The target is a nitrate reductase from Hyphomicrobiales, possibly just one domain of it: MSKFHNPLAPKFGRLKNKSSEIKAWARELLNLPDDTPVTVAELACRDEGCPDIETVIGVLEPGKPIATFRVHMTMVEVTRASVAEALG

The starting design is a minibinder of 93 residues: SLRELLEKLKEIRDKPGDYIEDDKKREELIEMASSFAEDESASQKLRAKLLELVIIIQENRDSGNKKKTKKQLKSAVQDAIDNVEDILEREDN

Backbone model:
């Protein structure tokens, strides 16, 4: 079954870093080439009523301004679904 | 050039508050980092680290937690410095 990708079989040991996992999801969901710069950072929430950290995904596509996407949770909490929702 | 980038990164590391609070310096950082991040001849790793600097400055503008922002910027700048120095060392050998 070619559509059955078992990410555990060949690559699960290579994607232990959560930030790397989030970047991979963003690249997949946005269909980005491998050489497109993507970064993920936890930033302090800047609203006075927001005590928490949020995850910000940055993407630099050629000829476009820097795109940022905010996921309102810490990196360890981020899932592929939450990335997809933030990317909209 | 990478040596010019390294010199600028060290300047930012030494006085990160200037780059958070001064609009001209913030724009200089954003312009410099964006220019290098768009340079396809640079490694994706370095370009991503420079993109992180821009995000820290742009997305934390007017943040009420400037001390935390300075710490983040300083850490991210040091990572970029380390990466550039590693690249320059390989070019020498």
């Amino acid at each position: 079954m070619s559509k059955f990708h078992n990410p555990l079989a060949p690559k699960f040991g290579r994607l232990k870093n959560k930030s790397s996992e989030i970047k991979a999801w963003a690249r997949e969901l946005l269909n980005l080439p491998d050489d497109t710069p993507v970064t993920v950072a936890e930033l302090a929430c800047r609203d006075e009523g927001c005590p928490d950290i949020e995850t910000v995904i940055g993407v630099l596509e050629p000829g476009k301004p820097i795109a940022t996407f905010r996921v309102h949770m810490t990196m360890v909490e981020v899932t592929r679904a939450s990335v997809a929702e933030a990317l909209g | 050039s990478l040596r010019e980038l390294l010199e600028k990164l060290k300047e930012i590391r030494d006085k990160p508050g200037d780059y958070i609070e001064d609009d001209k310096k913030r724009e200089e950082l954003i312009e410099m980092a964006s220019s290098f991040a768009e340079d396809e001849s640079a490694s994706q790793k370095l370009r991503a680290k420079l993109l992180e600097l821009v995000i820290i400055i742009q997305e934390n503008r007017d943040s009420g937690n400037k001390k935390k922002t300075k710490k983040q910027l300083k850490s991210a700048v040091q990572d970029a410095i380390d990466n550039v120095e590693d690249i320059l060392e390989r070019e020498d050998n």

The site is a sheet of target strands bordered by loops, with a helix at one edge. The binder lays its fourth helix across it, near the target's Pro37, Thr39, Val56, Leu60 and Ile66. All structures and binding effects here come from computation, and none has been measured. Each candidate makes its swaps in the binder, on the best design so far, and is compared with that design. Swaps are carried forward only when they improve on it.

What happens with alanine in place of Glu7 and glutamate in place of Ala48? Glu7, in the first helix, has no steady contact, while Ala48, in the fourth, only grazes the target's Pro37, Val38 and Thr39.

By the model, this candidate is more likely to bind, and both swaps stay. Glu48 forms salt bridges with the target's Lys23 and Arg27, packs against Pro37 and Val38, and hydrogen bonds to the Val38 backbone. Ala7 remains out of contact, so the acid reaching a basic patch is the likelier cause, though neither swap is tested alone.

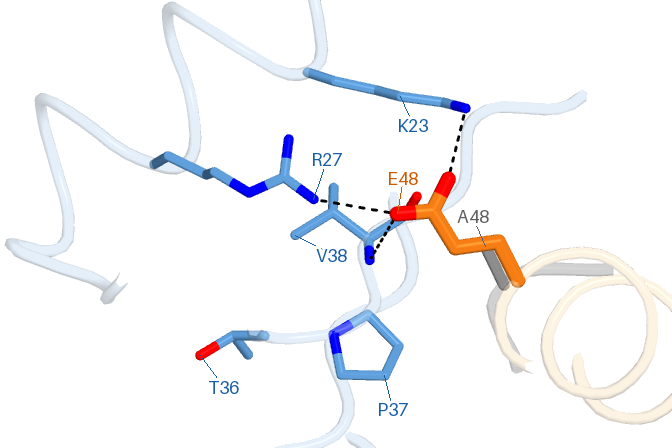
Glutamate in place of Ala48 near Lys23, Arg27 and Val38, with the old side chain gray, the new one orange and target residues blue. Here and below, any dashes link polar atoms that lie close in one sampled model; the text goes by what most predictions agree on, which may be fewer bonds.

How about lysine in place of Glu48 and phenylalanine in place of Leu51? Glu48 holds those salt bridges, and Leu51, a helical turn along, nestles among the target's Pro37, Val38, Thr39, Val59, Leu60 and Ile66.

The model rates this pair far less likely to bind and finds no reliable placement for the binder. Lysine would face positive charges, and phenylalanine may be too bulky for the hollow. Either could be responsible.

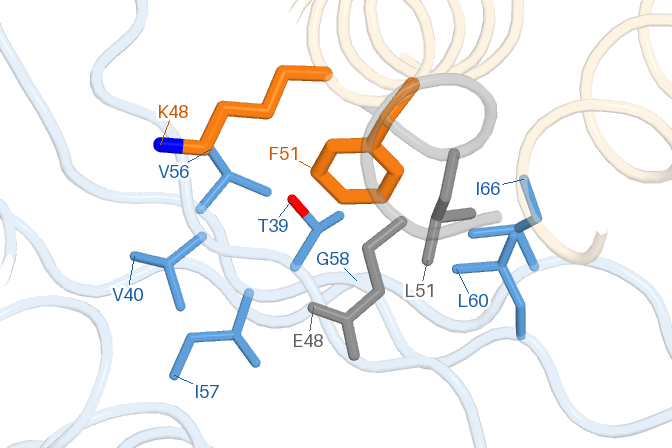
Phenylalanine in place of Leu51 and lysine in place of Glu48, with the target's Thr39, Leu60 and Ile66.

What of glutamine in place of Glu52 and serine in place of Glu59, both in the fourth helix? Glu52 rests on the target's Thr39. Glu59 lies against Leu43, hydrogen bonds to Thr68 and pairs with Arg70.

The modelled chance of binding is about the same, so neither swap is kept. Gln52 still touches Thr39 and adds a hydrogen bond to the target's Val40 backbone, while Ser59 only brushes Leu43 and Arg70. A gain may offset a loss, or neither may matter much.

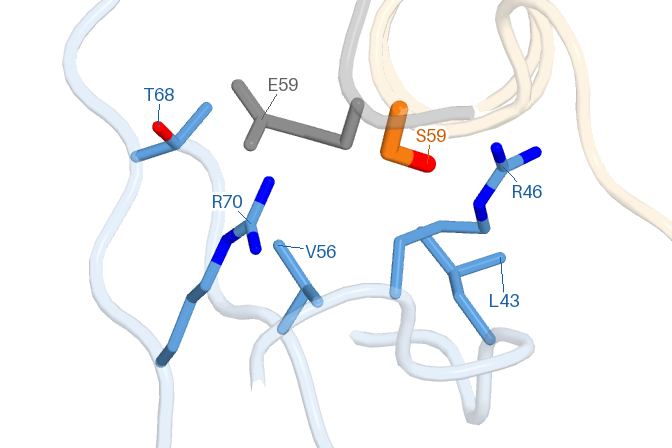
Serine in place of Glu59, with the target's Leu43, Thr68 and Arg70.

What follows from leucine in place of Gln44 and lysine in place of Asn65? Gln44, in the fourth helix, leans on the target's Asp35, and Asn65, in a loop, has no lasting contact.

Binding becomes more likely, by the model, and both swaps are carried forward. Leu44 covers the target's Pro37 as well as Asp35. Lys65 touches Ala44 and meets Asp52 with a salt bridge and a hydrogen bond to its backbone, while the binder's Asn60 bonds to the target's Ala44 backbone. Nonpolar packing on proline and the new charge pair could both contribute.

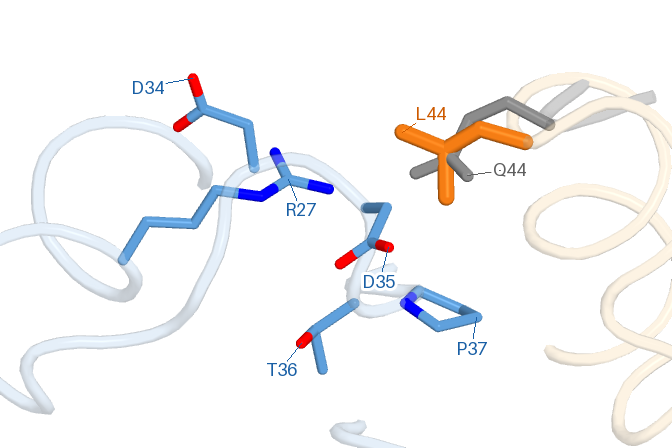
Leucine in place of Gln44, beside the target's Asp35 and Pro37.

What do leucine in place of Val54 and tryptophan in place of Ile55 do? On the fourth helix, Val54 meets the target's Ile66, and Ile55 sits over Val56 and Gly58.

This candidate is much less likely to bind, by the model, and settles into no trustworthy pose. Both side chains grow, tryptophan greatly, and the likely trouble is a lack of room between helix and sheet.

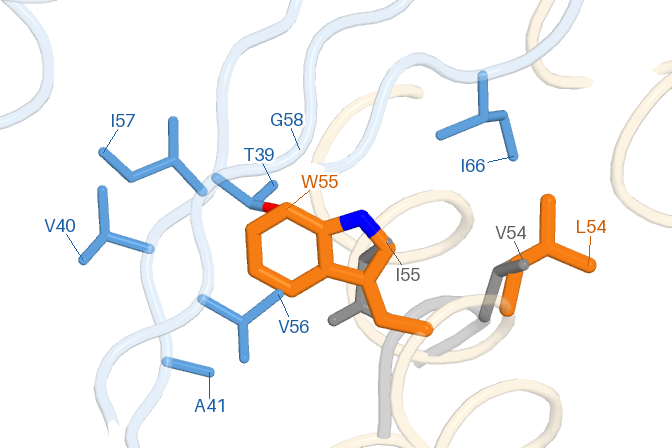
Tryptophan in place of Ile55 and leucine in place of Val54, with the target's Val56, Gly58 and Ile66.

Where do methionine in place of Leu51 and leucine in place of Ser63 lead? Leu51 fills the hollow between the target's Pro37 and Ile66, and Ser63, in a loop, skims Ala44.

The model finds binding less likely. Met51 keeps leucine's partners and adds the target's Gly58, but Leu63 has no steady contact. The binder's Ile55 shifts from Gly58 toward Ile66 and Thr68, and its Lys65 leaves Ala44. Flexible methionine may fit less snugly, or the loop swap may carry the cost.

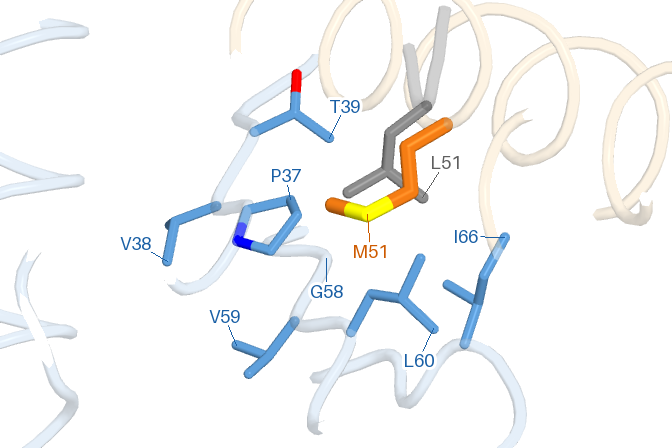
Methionine in place of Leu51, among the target's Pro37, Thr39, Leu60 and Ile66.

What about tyrosine in place of Lys68, on its own? This lysine, in the fifth helix, hardly touches the target's Ile53.

Here the binder is less likely to bind, by the model. Tyr68 finds no regular partner. The binder's Glu59 loses a salt bridge to the target's Arg46, and its Asn60 lets go of Leu43 and Ala44. The effect seems indirect, perhaps through a shift of the neighboring loop.

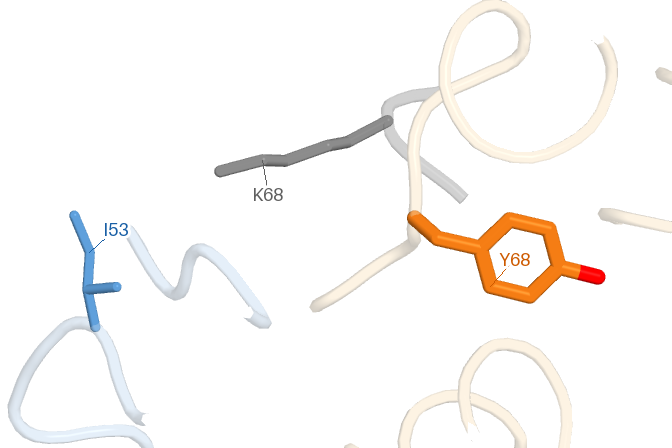
Tyrosine in place of Lys68, near the target's Ile53.

How does the binder fare with tyrosine in place of Leu51 and phenylalanine in place of Gln72? Leu51 occupies its hollow, and Gln72, in the fifth helix, hydrogen bonds to the backbone of the target's Glu42.

By the model, it is far less likely to bind. Tyr51 retains the target's Thr39, Leu60 and Ile66 but loses Pro37, Val38 and Val59. Phe72 trades the hydrogen bond for packing on Glu42, Leu43 and Ile53. The binder's Glu38, Glu52 and Val54 also lose contacts, suggesting that the rings push the interface out of position.

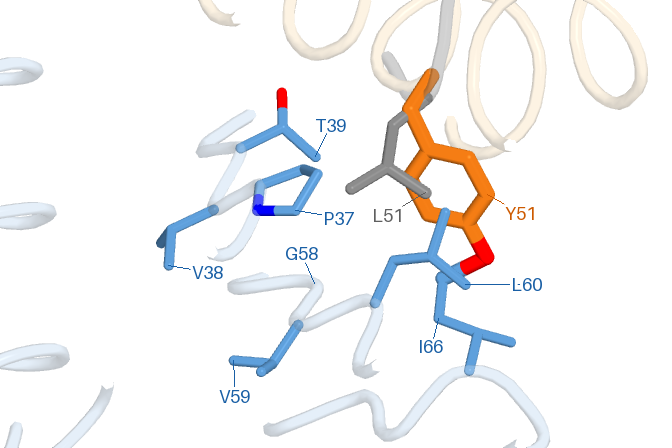
Tyrosine in place of Leu51, with the target's Pro37, Thr39, Leu60 and Ile66.

And glutamate in place of Leu51, with nothing else changed? The leucine is surrounded by the target's Pro37, Val59, Leu60, Ile66 and their neighbors.

The modelled likelihood of binding falls sharply, and no dependable pose emerges. This time position 51 alone is responsible. Burying a charge among largely nonpolar groups probably means giving up water with little in return.

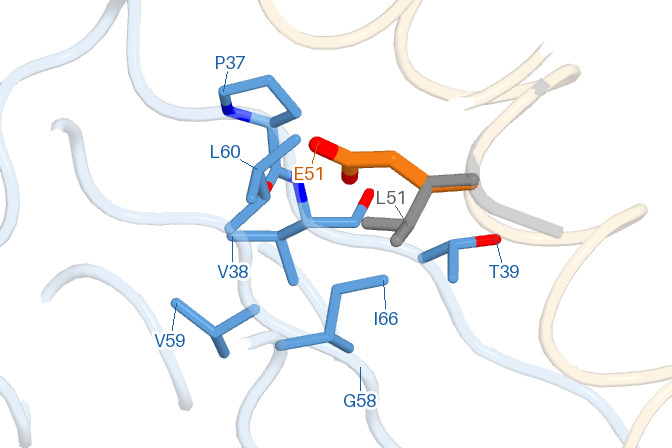
Glutamate in place of Leu51, with the variant laid onto the earlier design's pose near the target's Pro37, Leu60 and Ile66.

What comes of arginine in place of Glu38? This glutamate, in the third helix, lies against the target's Leu60.

The candidate is far more likely to bind, by the model, and becomes the best design so far. Arg38 keeps the Leu60 contact and hydrogen bonds to the backbone of the target's Lys64, as suits a long side chain rich in donors. Farther off, the binder's Arg61 now packs on Cys45 and bonds backbone to backbone with Arg46, despite nearing the positive Arg70. The binder's Glu59 gives up Leu43 and Arg46, and its Asn60 eases off Leu43. The benefit may therefore include a resettling of the whole interface.

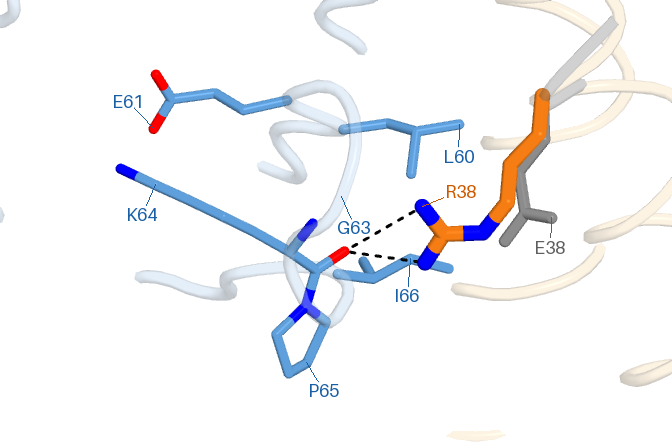
Arginine in place of Glu38, beside the target's Leu60 and Lys64.

What happens with alanine in place of Glu59 and isoleucine in place of Gln72? Glu59 now packs on the target's Val56 and Thr68 and holds Arg70 through a salt bridge and a backbone hydrogen bond. Gln72 still bonds to Glu42.

Binding is much less likely, according to the model. Ala59 scarcely reaches the target's Leu43, Ile72 packs on it, and the binder's Arg61 loses Cys45 and Arg46. Removing polar links at both positions may loosen this end, although the earlier serine candidate warns against blaming position 59 alone.

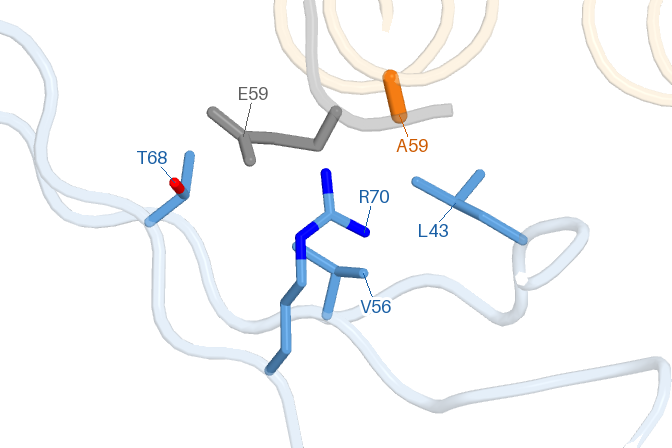
Alanine in place of Glu59, with the target's Leu43, Val56, Thr68 and Arg70.

What about leucine in place of Ile55 and glutamate in place of Thr69? Ile55 covers the target's Val56 and Gly58, while Thr69, in the fifth helix, makes no steady contact.

The model judges this candidate far less likely to bind. Leu55 keeps Gly58 but exchanges Val56 for Thr39, and Glu69 stays unengaged. The binder's Glu59 and Arg61 lose their backbone hydrogen bonds to the target. Leucine branches farther from the backbone than isoleucine, which may reseat the helix, though the added acid could also matter.

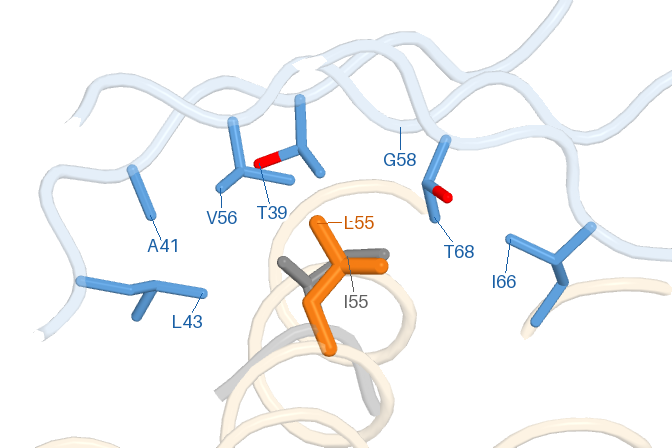
Leucine in place of Ile55, with the target's Thr39, Val56 and Gly58.

What if leucine in place of Ile55 comes instead with alanine in place of Asp62? Ile55 has the same partners, and Asp62, in the loop, touches the target's Ala44 and pairs with Arg46.

This version is less likely to bind, by the model. Leu55 again moves from Val56 to Thr39, Ala62 has no stable contact, and the binder's Arg61 comes away from Cys45 and Arg46. Altered packing and the missing salt bridge are both plausible costs.

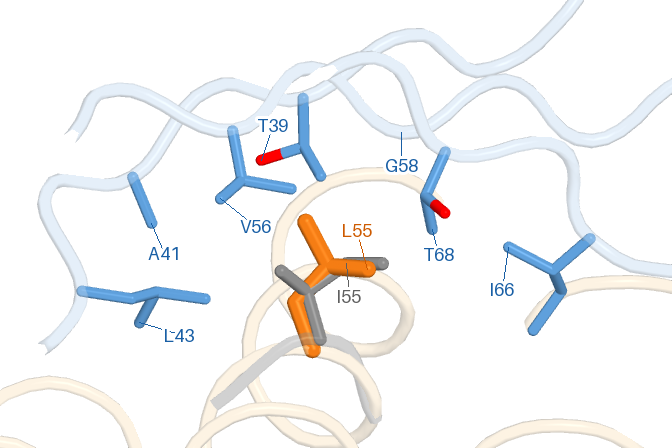
Leucine in place of Ile55, near the target's Thr39, Val56, Gly58 and Ile66.

What do threonine in place of Glu48 and aspartate in place of Glu59 bring? Glu48 pairs with the target's Lys23 and Arg27, and Glu59 with Arg70.

By the model, the chance of binding drops steeply. Thr48 merely packs on the target's Thr39. Asp59 keeps the Arg70 salt bridge and touches Leu43, but sits near the negative Glu54, and the binder's Ile55 slips off Val56 and Gly58. Losing the charge pairs at position 48 probably hurts, and the shorter acid may add to it.

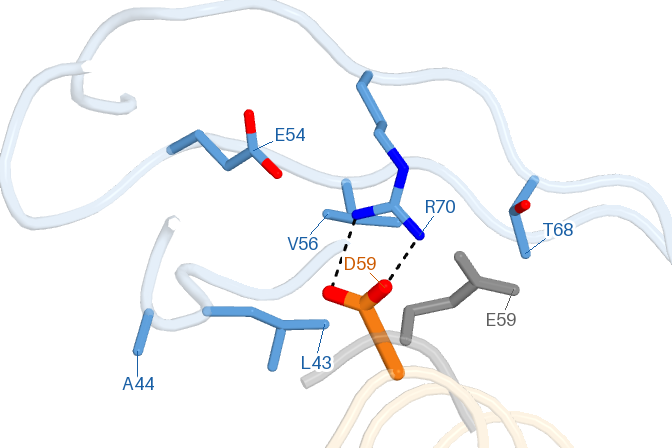
Aspartate in place of Glu59, with the target's Leu43, Glu54 and Arg70.

How do leucine in place of Ile55 and isoleucine in place of Gln72 work together? The old residues supply packing on the target's Val56 and Gly58 and a hydrogen bond to its Glu42 backbone, respectively.

The result is far less likely to bind, by the model. Leu55 rests on Thr39 and Gly58, Ile72 on Leu43, and the binder's Leu51 loses the target's Val38 and Val59. New contacts form elsewhere, but apparently cannot make up for the disturbed center.

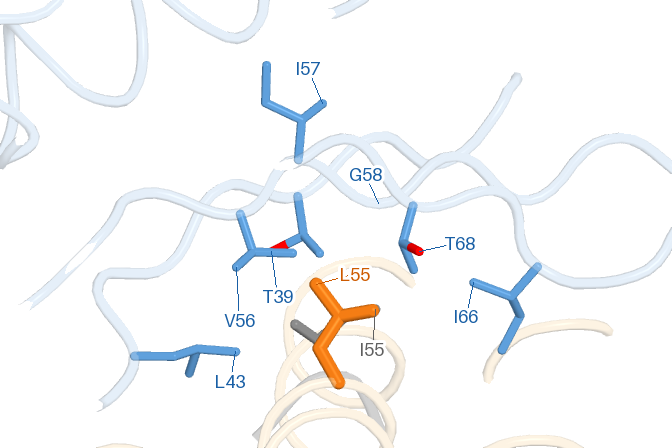
Leucine in place of Ile55, with the target's Thr39, Leu43, Val56 and Gly58.

What about tyrosine in place of Asn60 and tyrosine in place of Arg61, both in the loop? Asn60 only brushes the target's Leu43, whereas Arg61 packs on Cys45 and Arg70 and shares a backbone hydrogen bond with Arg46.

The model makes binding much less likely. Neither tyrosine holds a contact, and the binder's Asp62 leaves the target's Ala44. Since a backbone bond needs no particular side chain, its loss suggests that the loop has moved.

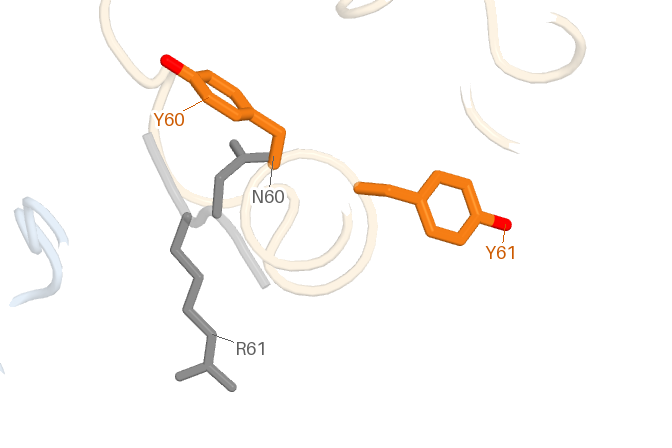
Tyrosines in place of Arg61 and Asn60, with the old binder laid onto the new pose and no target residue close enough to be drawn.

What does isoleucine in place of Gln72 do by itself? The glutamine's contact is its hydrogen bond to the target's Glu42 backbone.

The candidate is less likely to bind, by the model. Ile72 packs on the target's Leu43 but has no side-chain donor, and the binder's Arg61 again loses Cys45 and Arg46. The hydrogen bond probably helps position this end. The drop is smaller than with Ala59 or Leu55 alongside, suggesting that each of those adds its own cost.

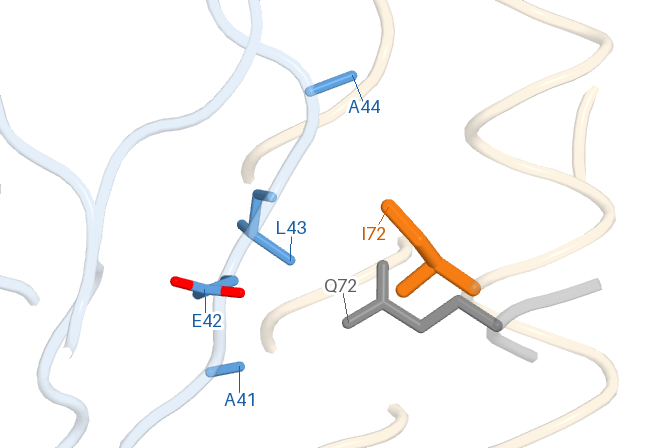
Isoleucine in place of Gln72, beside the target's Glu42 and Leu43.

The best design overall is the candidate that introduced Arg38, which also carries Ala7, Leu44, Glu48 and Lys65. It has a confidently predicted interface and, by the model, is far more likely to bind than the starting design.

Its sequence is: SLRELLAKLKEIRDKPGDYIEDDKKREELIEMASSFARDESASLKLREKLLELVIIIQENRDSGKKKKTKKQLKSAVQDAIDNVEDILEREDN

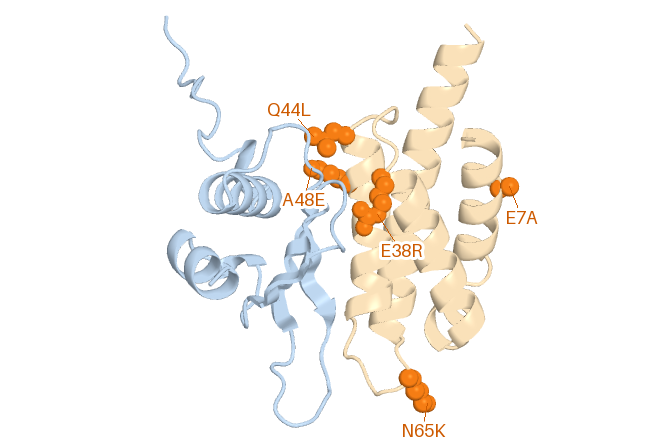
The final complex, with the target pale blue, the binder pale orange and the side chains that differ from the start as orange spheres.

So what does this target want from a binder? The predictions favor a closely fitted nonpolar center, with binder Leu51 in the hollow between the target's Pro37 and Ile66, Val54 on Ile66, and Ile55 over Val56 and Gly58. Around it, they favor glutamate at 48 facing the target's Lys23 and Arg27, leucine at 44 on Pro37 and, most clearly, arginine at 38 reaching the Lys64 backbone. At the other end, they favor keeping binder Gln72 for the Glu42 backbone and, on less direct evidence, Glu59, Arg61 and Asp62 against the target's Arg70, Cys45 and Arg46.

The predictions argue against a charge at binder position 51, tyrosine at 68 and isoleucine at 72. From paired swaps, they also caution against aromatic rings in the center or at 60 and 61, leucine at 55, and giving up the acid at 48.